# Fitting a minibinder to the loops of a snaclec-like protein

The surface covered here is mostly loop, with exposed hydrophobic side chains, accessible backbone groups and charged residues along its edges. It belongs to snaclec coagulation factor IX/factor X-binding protein subunit B-like, from Percomorphaceae.

Target sequence: MKMQWNLFLLILTGQCFFVMCVDHEDQIILIKEKKTWEEALDYCRENHHDLVSITNQTQQTWVEGKVGTTMTESTGDAGTDTGSIWLGLRYTCTLGIWFWVNGEVLNYDNFTSTPSPDCNSAAAMQKVDPYKWVKNPDDQKFYFICVE

The starting binder, 70 residues long: SVEEKIKELKDLEEELRKKGKFKNVNILRKIIKNVEKNAKNIDKFSEKEKERFVSDIQFAIDIFKRKLAQ

Computed backbone of the complex, before any changes:
């Protein structure tokens, strides 16, 4: 999927508005290193922008596309993986709510079922169709997705 | 300290209210209420639990600082 080009920045000194020049899929980076949720967050914030936040179906579709392409290219068999992929969505008993790292409260979700409010939990997405979200203890080590 | 972090959250709530960001104010108010409720039991926390409690509050502070800057 590509960003709509309403402004052509090739006329503006060769500079490009980052949002206008970047395909949405190019902003989504699957990191194939297993880390705890907090380690993944730190990695994304140090090396990119943040862990991925998915607040609507359009964003979910973009993430699914990136994961599908990357896993097919890397493994050749995406149907046997039992692991999951960290998203930037967590719950803590301190705060009492599910919270996206971009500051949005949970509204849109793709959970298989309503997650119980267990302390120190985060959401991970399945690596294969149907790419549902599953609650996991945040000390599990999974691949993860950063955004630029 | 926990009391200082709670004060930071409350200061952020007031700044967000001044900027008319009322959805963020409503969310932050609920968080503060839950944090204050849990803080009453902090004497029962292990050192690890206290560290996580403070870290979680700081996570919320950082989120709402970014919201204030937007």
């Amino acid at each position: 999927m590509k960003m709509q080009w309403n402004l052509f920045l090739l006329i503006l000194t060769g500079q490009c508005f980052f949002v206008m020049c970047v395909d949405h899929e190019d902003q989504i980076i699957l990191i194939k290193e297993k880390k705890t949720w907090e380690e993944a967050l730190d990695y994304c914030r140090e090396n990119h922008h943040d862990l991925v936040s998915i607040t609507n179906q359009t964003q979910q579709t973009w993430v699914e596309g990136k994961v599908g392409t990357t896993m097919t290219e890397s493994t050749g068999d995406a149907g046997t993986d039992t692991g999951s992929i960290w998203l930037g969505l967590r719950y803590t008993c301190t705060l009492g709510i599910w919270f996206w790292v971009n500051g949005e409260v949970l509204n849109y979700d793709n959970f298989t079922s309503t997650p119980s409010p267990d302390c120190n939990s985060a959401a991970a997405m399945q690596k294969v169709d149907p790419y549902k979200w599953v609650k996991n203890p945040d000390d599990q080590k999974f691949y993860f997705i950063c955004v630029e | 300290s926990v009391e200082e972090k709670i004060k930071e959250l409350k200061d952020l709530e007031e700044e967000l209210r001044k900027k008319g960001k009322f959805k963020n104010v409503n969310i932050l108010r609920k968080i503060i209420k839950n944090v204050e409720k849990n803080a009453k039991n902090i004497d029962k926390f292990s050192e690890k639990e206290k560290e996580r409690f403070v870290s979680d509050i700081q996570f919320a502070i950082d989120i709402f600082k970014r919201k204030l800057a937007q």

The binder's second and third helices lie across target residues T92 to V105. All structures and binding outcomes here come from computation, and none has been measured. Each step mutates the working design, the best one so far.

## 1. Position 59

Q: What does F to L at position 59, in the third helix, do?

A: Predicted affinity increases. The phenylalanine lies against target R90, L95 and V101, whereas the leucine meets W37 and F99. A smaller, flexible side chain may fit better beside these aromatic rings. Binder K23 also gains target V105, and binder N24 hydrogen-bonds to the G103 backbone. L59 joins the working design.

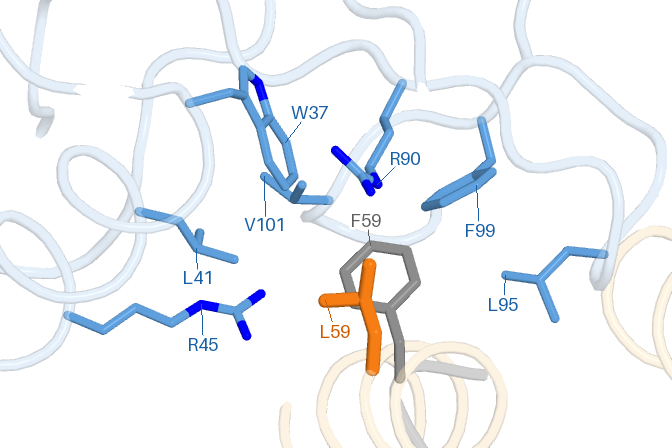
F to L at position 59 near target W37, R90, L95, F99 and V101, with the old side chain gray, the new one orange and target residues blue. Dashes in these pictures mark polar contacts in a single prediction; the text follows the consensus of the predictions, so the two can differ.

## 2. Positions 38 and 60

Q: How does N to M at position 38 fare with A to I at position 60?

A: Predicted affinity falls sharply. Methionine cannot replace the asparagine's hydrogen bonds to the target backbone at C93 and T94, and it only grazes T94. Position 60 trades target L95 for F99. Either mutation could be responsible, and neither is kept.

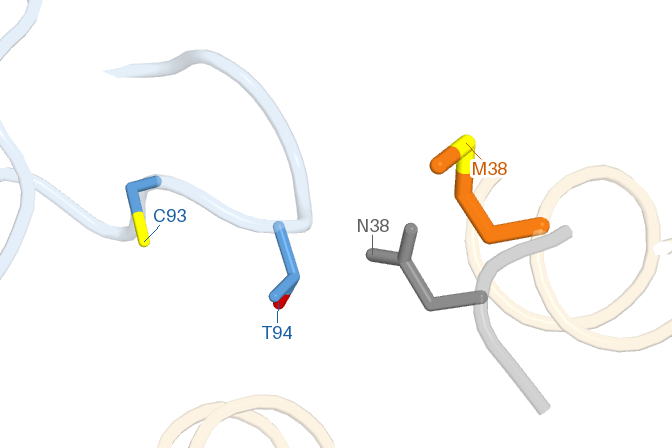
N to M at position 38, beside target C93 and T94.

## 3. Position 31

Q: What about V in place of I at position 31, in the second helix?

A: A large decrease in predicted affinity follows. Isoleucine touches both target L95 and I97, but valine, one carbon smaller, reaches only I97. Binder N24 and N34 also lose hydrogen bonds to the target backbone, suggesting that this residue helps seat the whole helix. I31 stays.

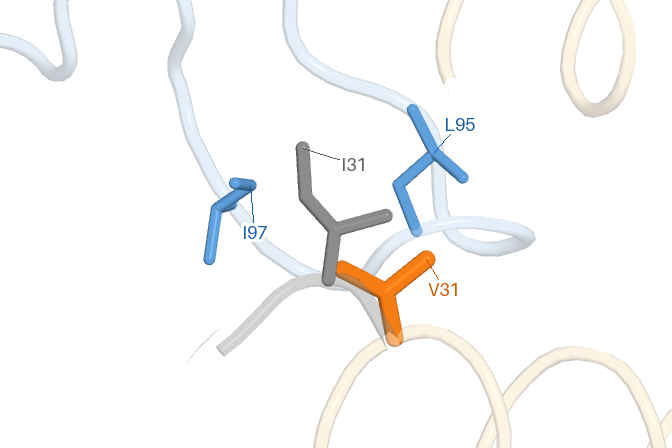
I to V at position 31, with target L95 and I97.

## 4. Position 56

Q: What happens with D to E at position 56?

A: Predicted affinity drops steeply. The aspartate rests against target T92 and T94 and hydrogen-bonds to T94. Glutamate bonds to both, but the binder shifts and its K23 and I27 lose target V105. The longer side chain probably needs a different spacing, at a cost elsewhere. D56 stays.

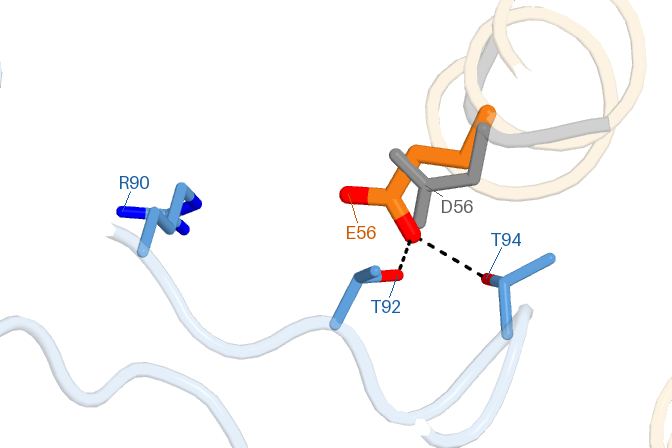
D to E at position 56 near target R90, T92 and T94, with the old binder laid onto the new pose.

## 5. Position 63

Q: And I to L at position 63, in the third helix?

A: Predicted affinity decreases greatly. Isoleucine contacts target F99 and V101, while leucine ends up on V105 as the binder moves. The two are the same size, so the branch point close to the backbone may be what suits this spot. Leucine is rejected.

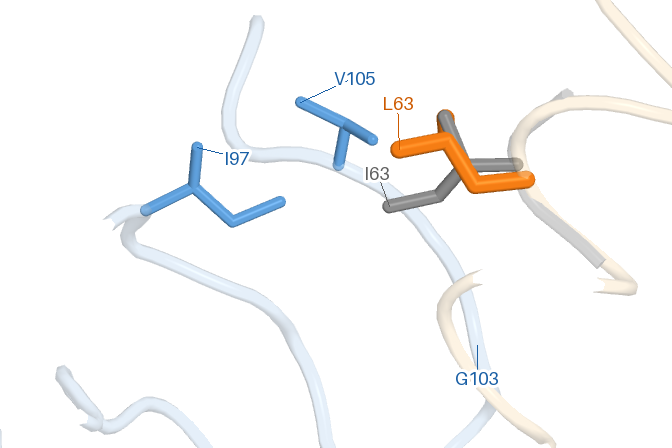
I to L at position 63 near target I97, G103 and V105, with the old binder overlaid on the new pose.

## 6. Positions 24, 53 and 60

Q: What comes of N to Y at position 24, F to I at position 53 and A to L at position 60?

A: Together they bring a steep fall in predicted affinity. Tyrosine gives up the hydrogen bond to the target's G103 backbone. I53 still touches target T94, and L60 adds F99 to its L95 contact. The lost bond or crowding at position 60 could be the cause. All three are dropped.

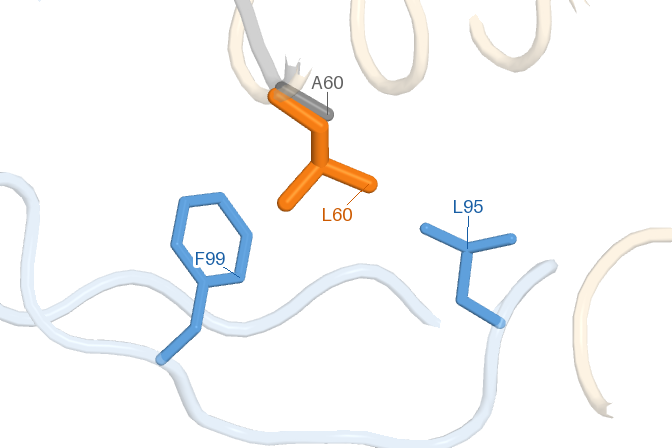
A to L at position 60, next to target L95 and F99.

## 7. Position 31

Q: How does the design respond to I to D at position 31?

A: Predicted affinity falls a long way, and the binder has no reliable placement. The isoleucine sits against target L95 and I97, which offer a carboxylate nothing in return for the water it would shed. That likely explains the result, and I31 remains.

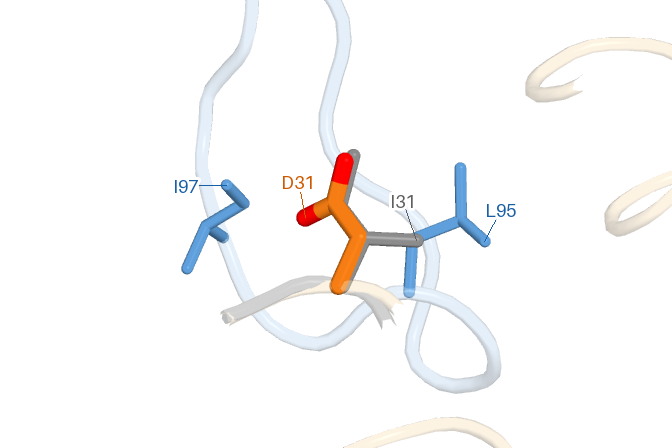
I to D at position 31 by target L95 and I97, with the variant laid onto the earlier design's pose.

## 8. Positions 35, 38 and 63

Q: What follows from V to A at position 35, N to K at position 38 and I to V at position 63?

A: Predicted affinity decreases sharply. Alanine loses the valine's contact with target T94, and lysine touches T94 without the asparagine's backbone hydrogen bonds. V63 retains target F99 and V101. This points toward the second-helix mutations, though none is tested alone. The set is discarded.

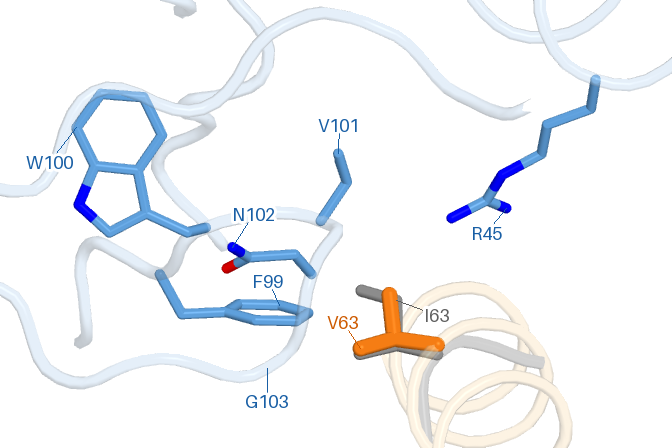
I to V at position 63, near target F99, V101 and G103.

## 9. Positions 27 and 59

Q: What if I to F at position 27 accompanies L to F at position 59?

A: Predicted affinity falls. F27 adds target I97 and F99 to its E104 and V105 contacts, while F59 swaps W37 for R90. Undoing step 1 may account for the decrease, so F27's own effect is unclear. The working design is unchanged.

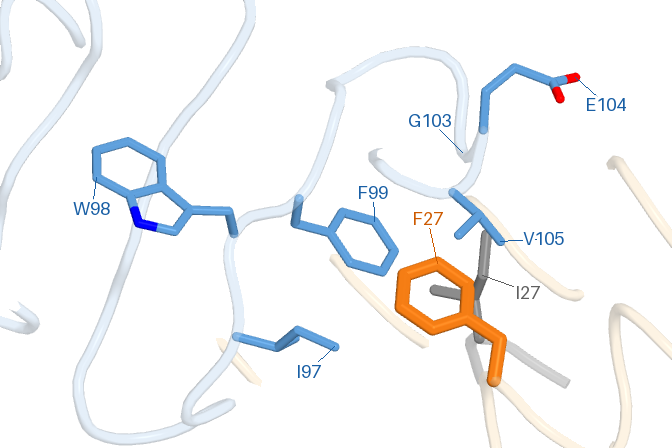
I to F at position 27, among target I97, F99, E104 and V105.

## 10. Position 67

Q: What does K to Q at position 67, near the binder's end, change?

A: Predicted affinity decreases. Lysine forms a salt bridge with target E104, whereas neutral glutamine hydrogen-bonds to the N102 backbone. The new bond apparently does not make up for the charge pair. K67 stays.

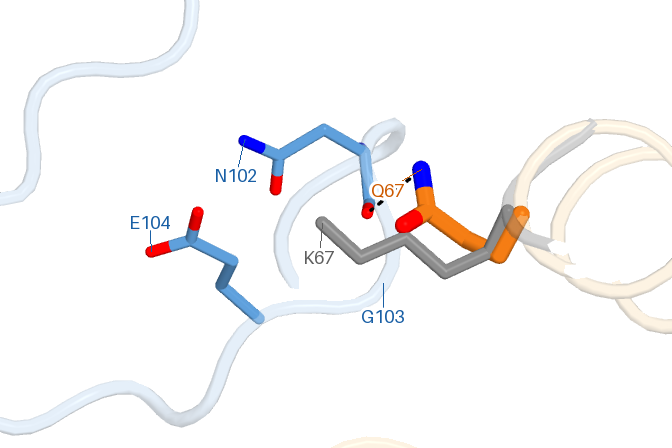
K to Q at position 67, with target N102, G103 and E104.

## 11. Positions 31 and 62

Q: How do I to Y at position 31 and D to Y at position 62 fare?

A: Predicted affinity plunges, and the modelled pose is uncertain. Beforehand, I31 contacts target L95 and I97, and D62 only brushes target R45. A rigid ring may be too bulky at either position, but there are no dependable new contacts to check. Neither is kept.

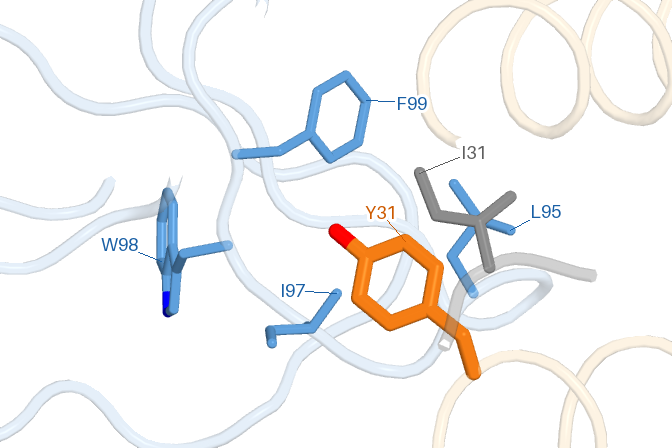
I to Y at position 31, near target L95, I97, W98 and F99.

## 12. Positions 31, 38 and 53

Q: What about I to L at position 31, N to A at position 38 and F to M at position 53?

A: The decrease in predicted affinity is large, with no trustworthy pose. The original residues all grip one target loop, at L95 and I97, the C93 and T94 backbone, and T94 respectively. Alanine cannot supply N38's side-chain hydrogen bonds, but the blame cannot be divided. None carries forward.

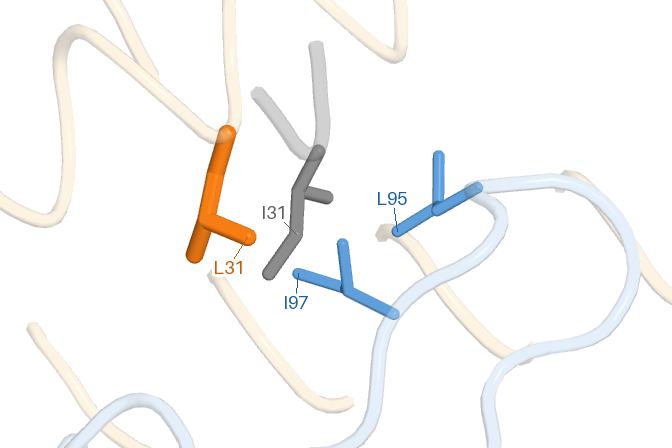
I to L at position 31, beside target L95 and I97.

## 13. Positions 7, 41 and 63

Q: What results from K to Q at position 7, N to D at position 41 and I to V at position 63?

A: Predicted affinity rises. Positions 7 and 41 have no consistent target contact before or after, though both mutations make the binder more negative. V63 keeps target V101 and loses F99. The contacts do not explain the gain. All three enter the working design.

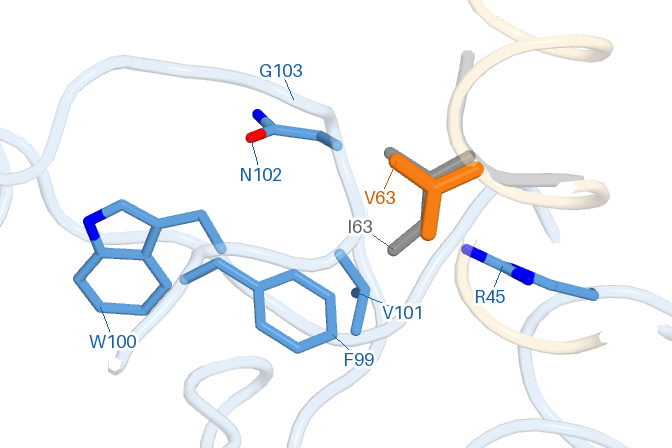
I to V at position 63, shown with target F99, V101 and G103.

## 14. Positions 23 and 31

Q: What is the effect of K to N at position 23 with I to M at position 31?

A: Predicted affinity increases. Position 23 touches target V105 either way. I31 now contacts only target I97, while methionine spans L95, I97 and F99. Binder N34 also shifts its hydrogen bonding from the L95 backbone to C93 and T94. Methionine's flexible reach plausibly helps, though N23 may contribute. Both are kept.

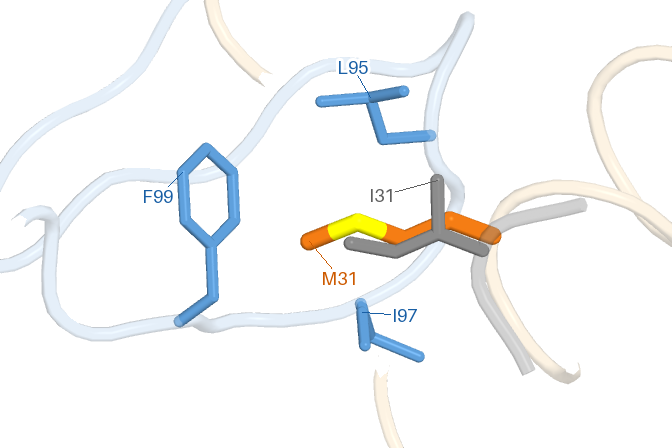
I to M at position 31, with target L95, I97 and F99.

## 15. Positions 31 and 63

Q: Where do M to A at position 31 and V to I at position 63 lead?

A: Predicted affinity falls. Alanine holds only target L95, losing I97 and F99, while I63 regains F99. Thinner hydrophobic coverage at position 31 is a reasonable explanation, but the mutations are not separated. M31 and V63 remain.

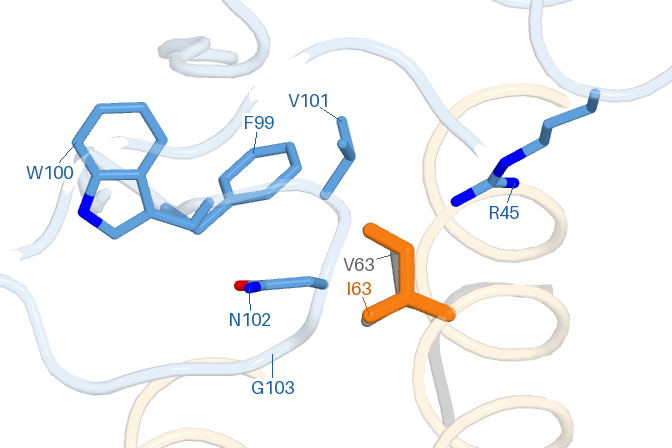
V to I at position 63, near target F99, V101 and G103.

## 16. Positions 27 and 31

Q: How does I to R at position 27 combine with M to I at position 31?

A: Predicted affinity decreases steeply. I27 only skims the target, and arginine adds a hydrogen bond to its G103 backbone, but binder N24 loses its own bond there. I31 touches just target I97, giving up L95 and F99. Both mutations may hurt, and neither is adopted.

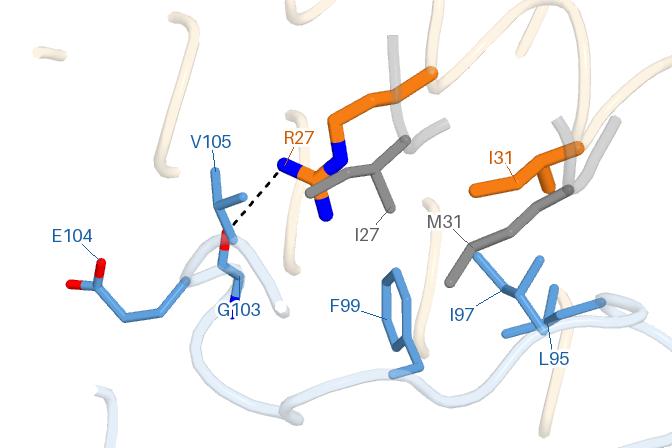
M to I at position 31 and I to R at position 27, with target L95, I97, F99, G103, E104 and V105.

## What this target wants

The best design comes from step 14 and carries Q7, N23, M31, D41, L59 and V63. Its predicted affinity is far above the start's, and its interface is modelled with confidence.

Final sequence: SVEEKIQELKDLEEELRKKGKFNNVNILRKMIKNVEKNAKDIDKFSEKEKERFVSDIQLAIDVFKRKLAQ

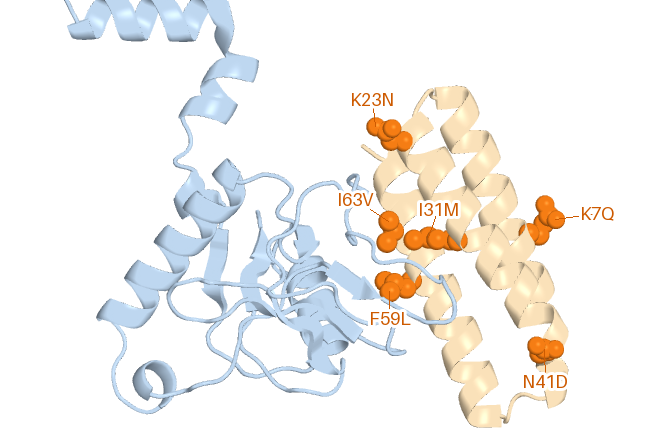
The final complex, with the target pale blue, the binder pale orange and side chains that differ from the start as orange spheres.

The predictions favor well-fitted aliphatic side chains over the target's hydrophobic patch. Binder M31 covers L95, I97 and F99, L59 meets W37 and F99, and a beta-branched residue at position 63 sits on V101. A small A60 lies against L95, with V35 and F53 on T94.

Around that core, the favored designs keep short polar residues. Binder N24, N34 and N38 bond to the target backbone, and D56 bonds to T94. Positive charges meet the acidic rim: binder R52 pairs with target E38 and D138, R66 with D50, and K67 with E104.

The predictions argue against valine or aspartate at position 31, glutamate at 56, phenylalanine at 59, leucine at 63 and glutamine at 67. Replacing N38 or enlarging A60 also looks risky, although those mutations appear only in combinations.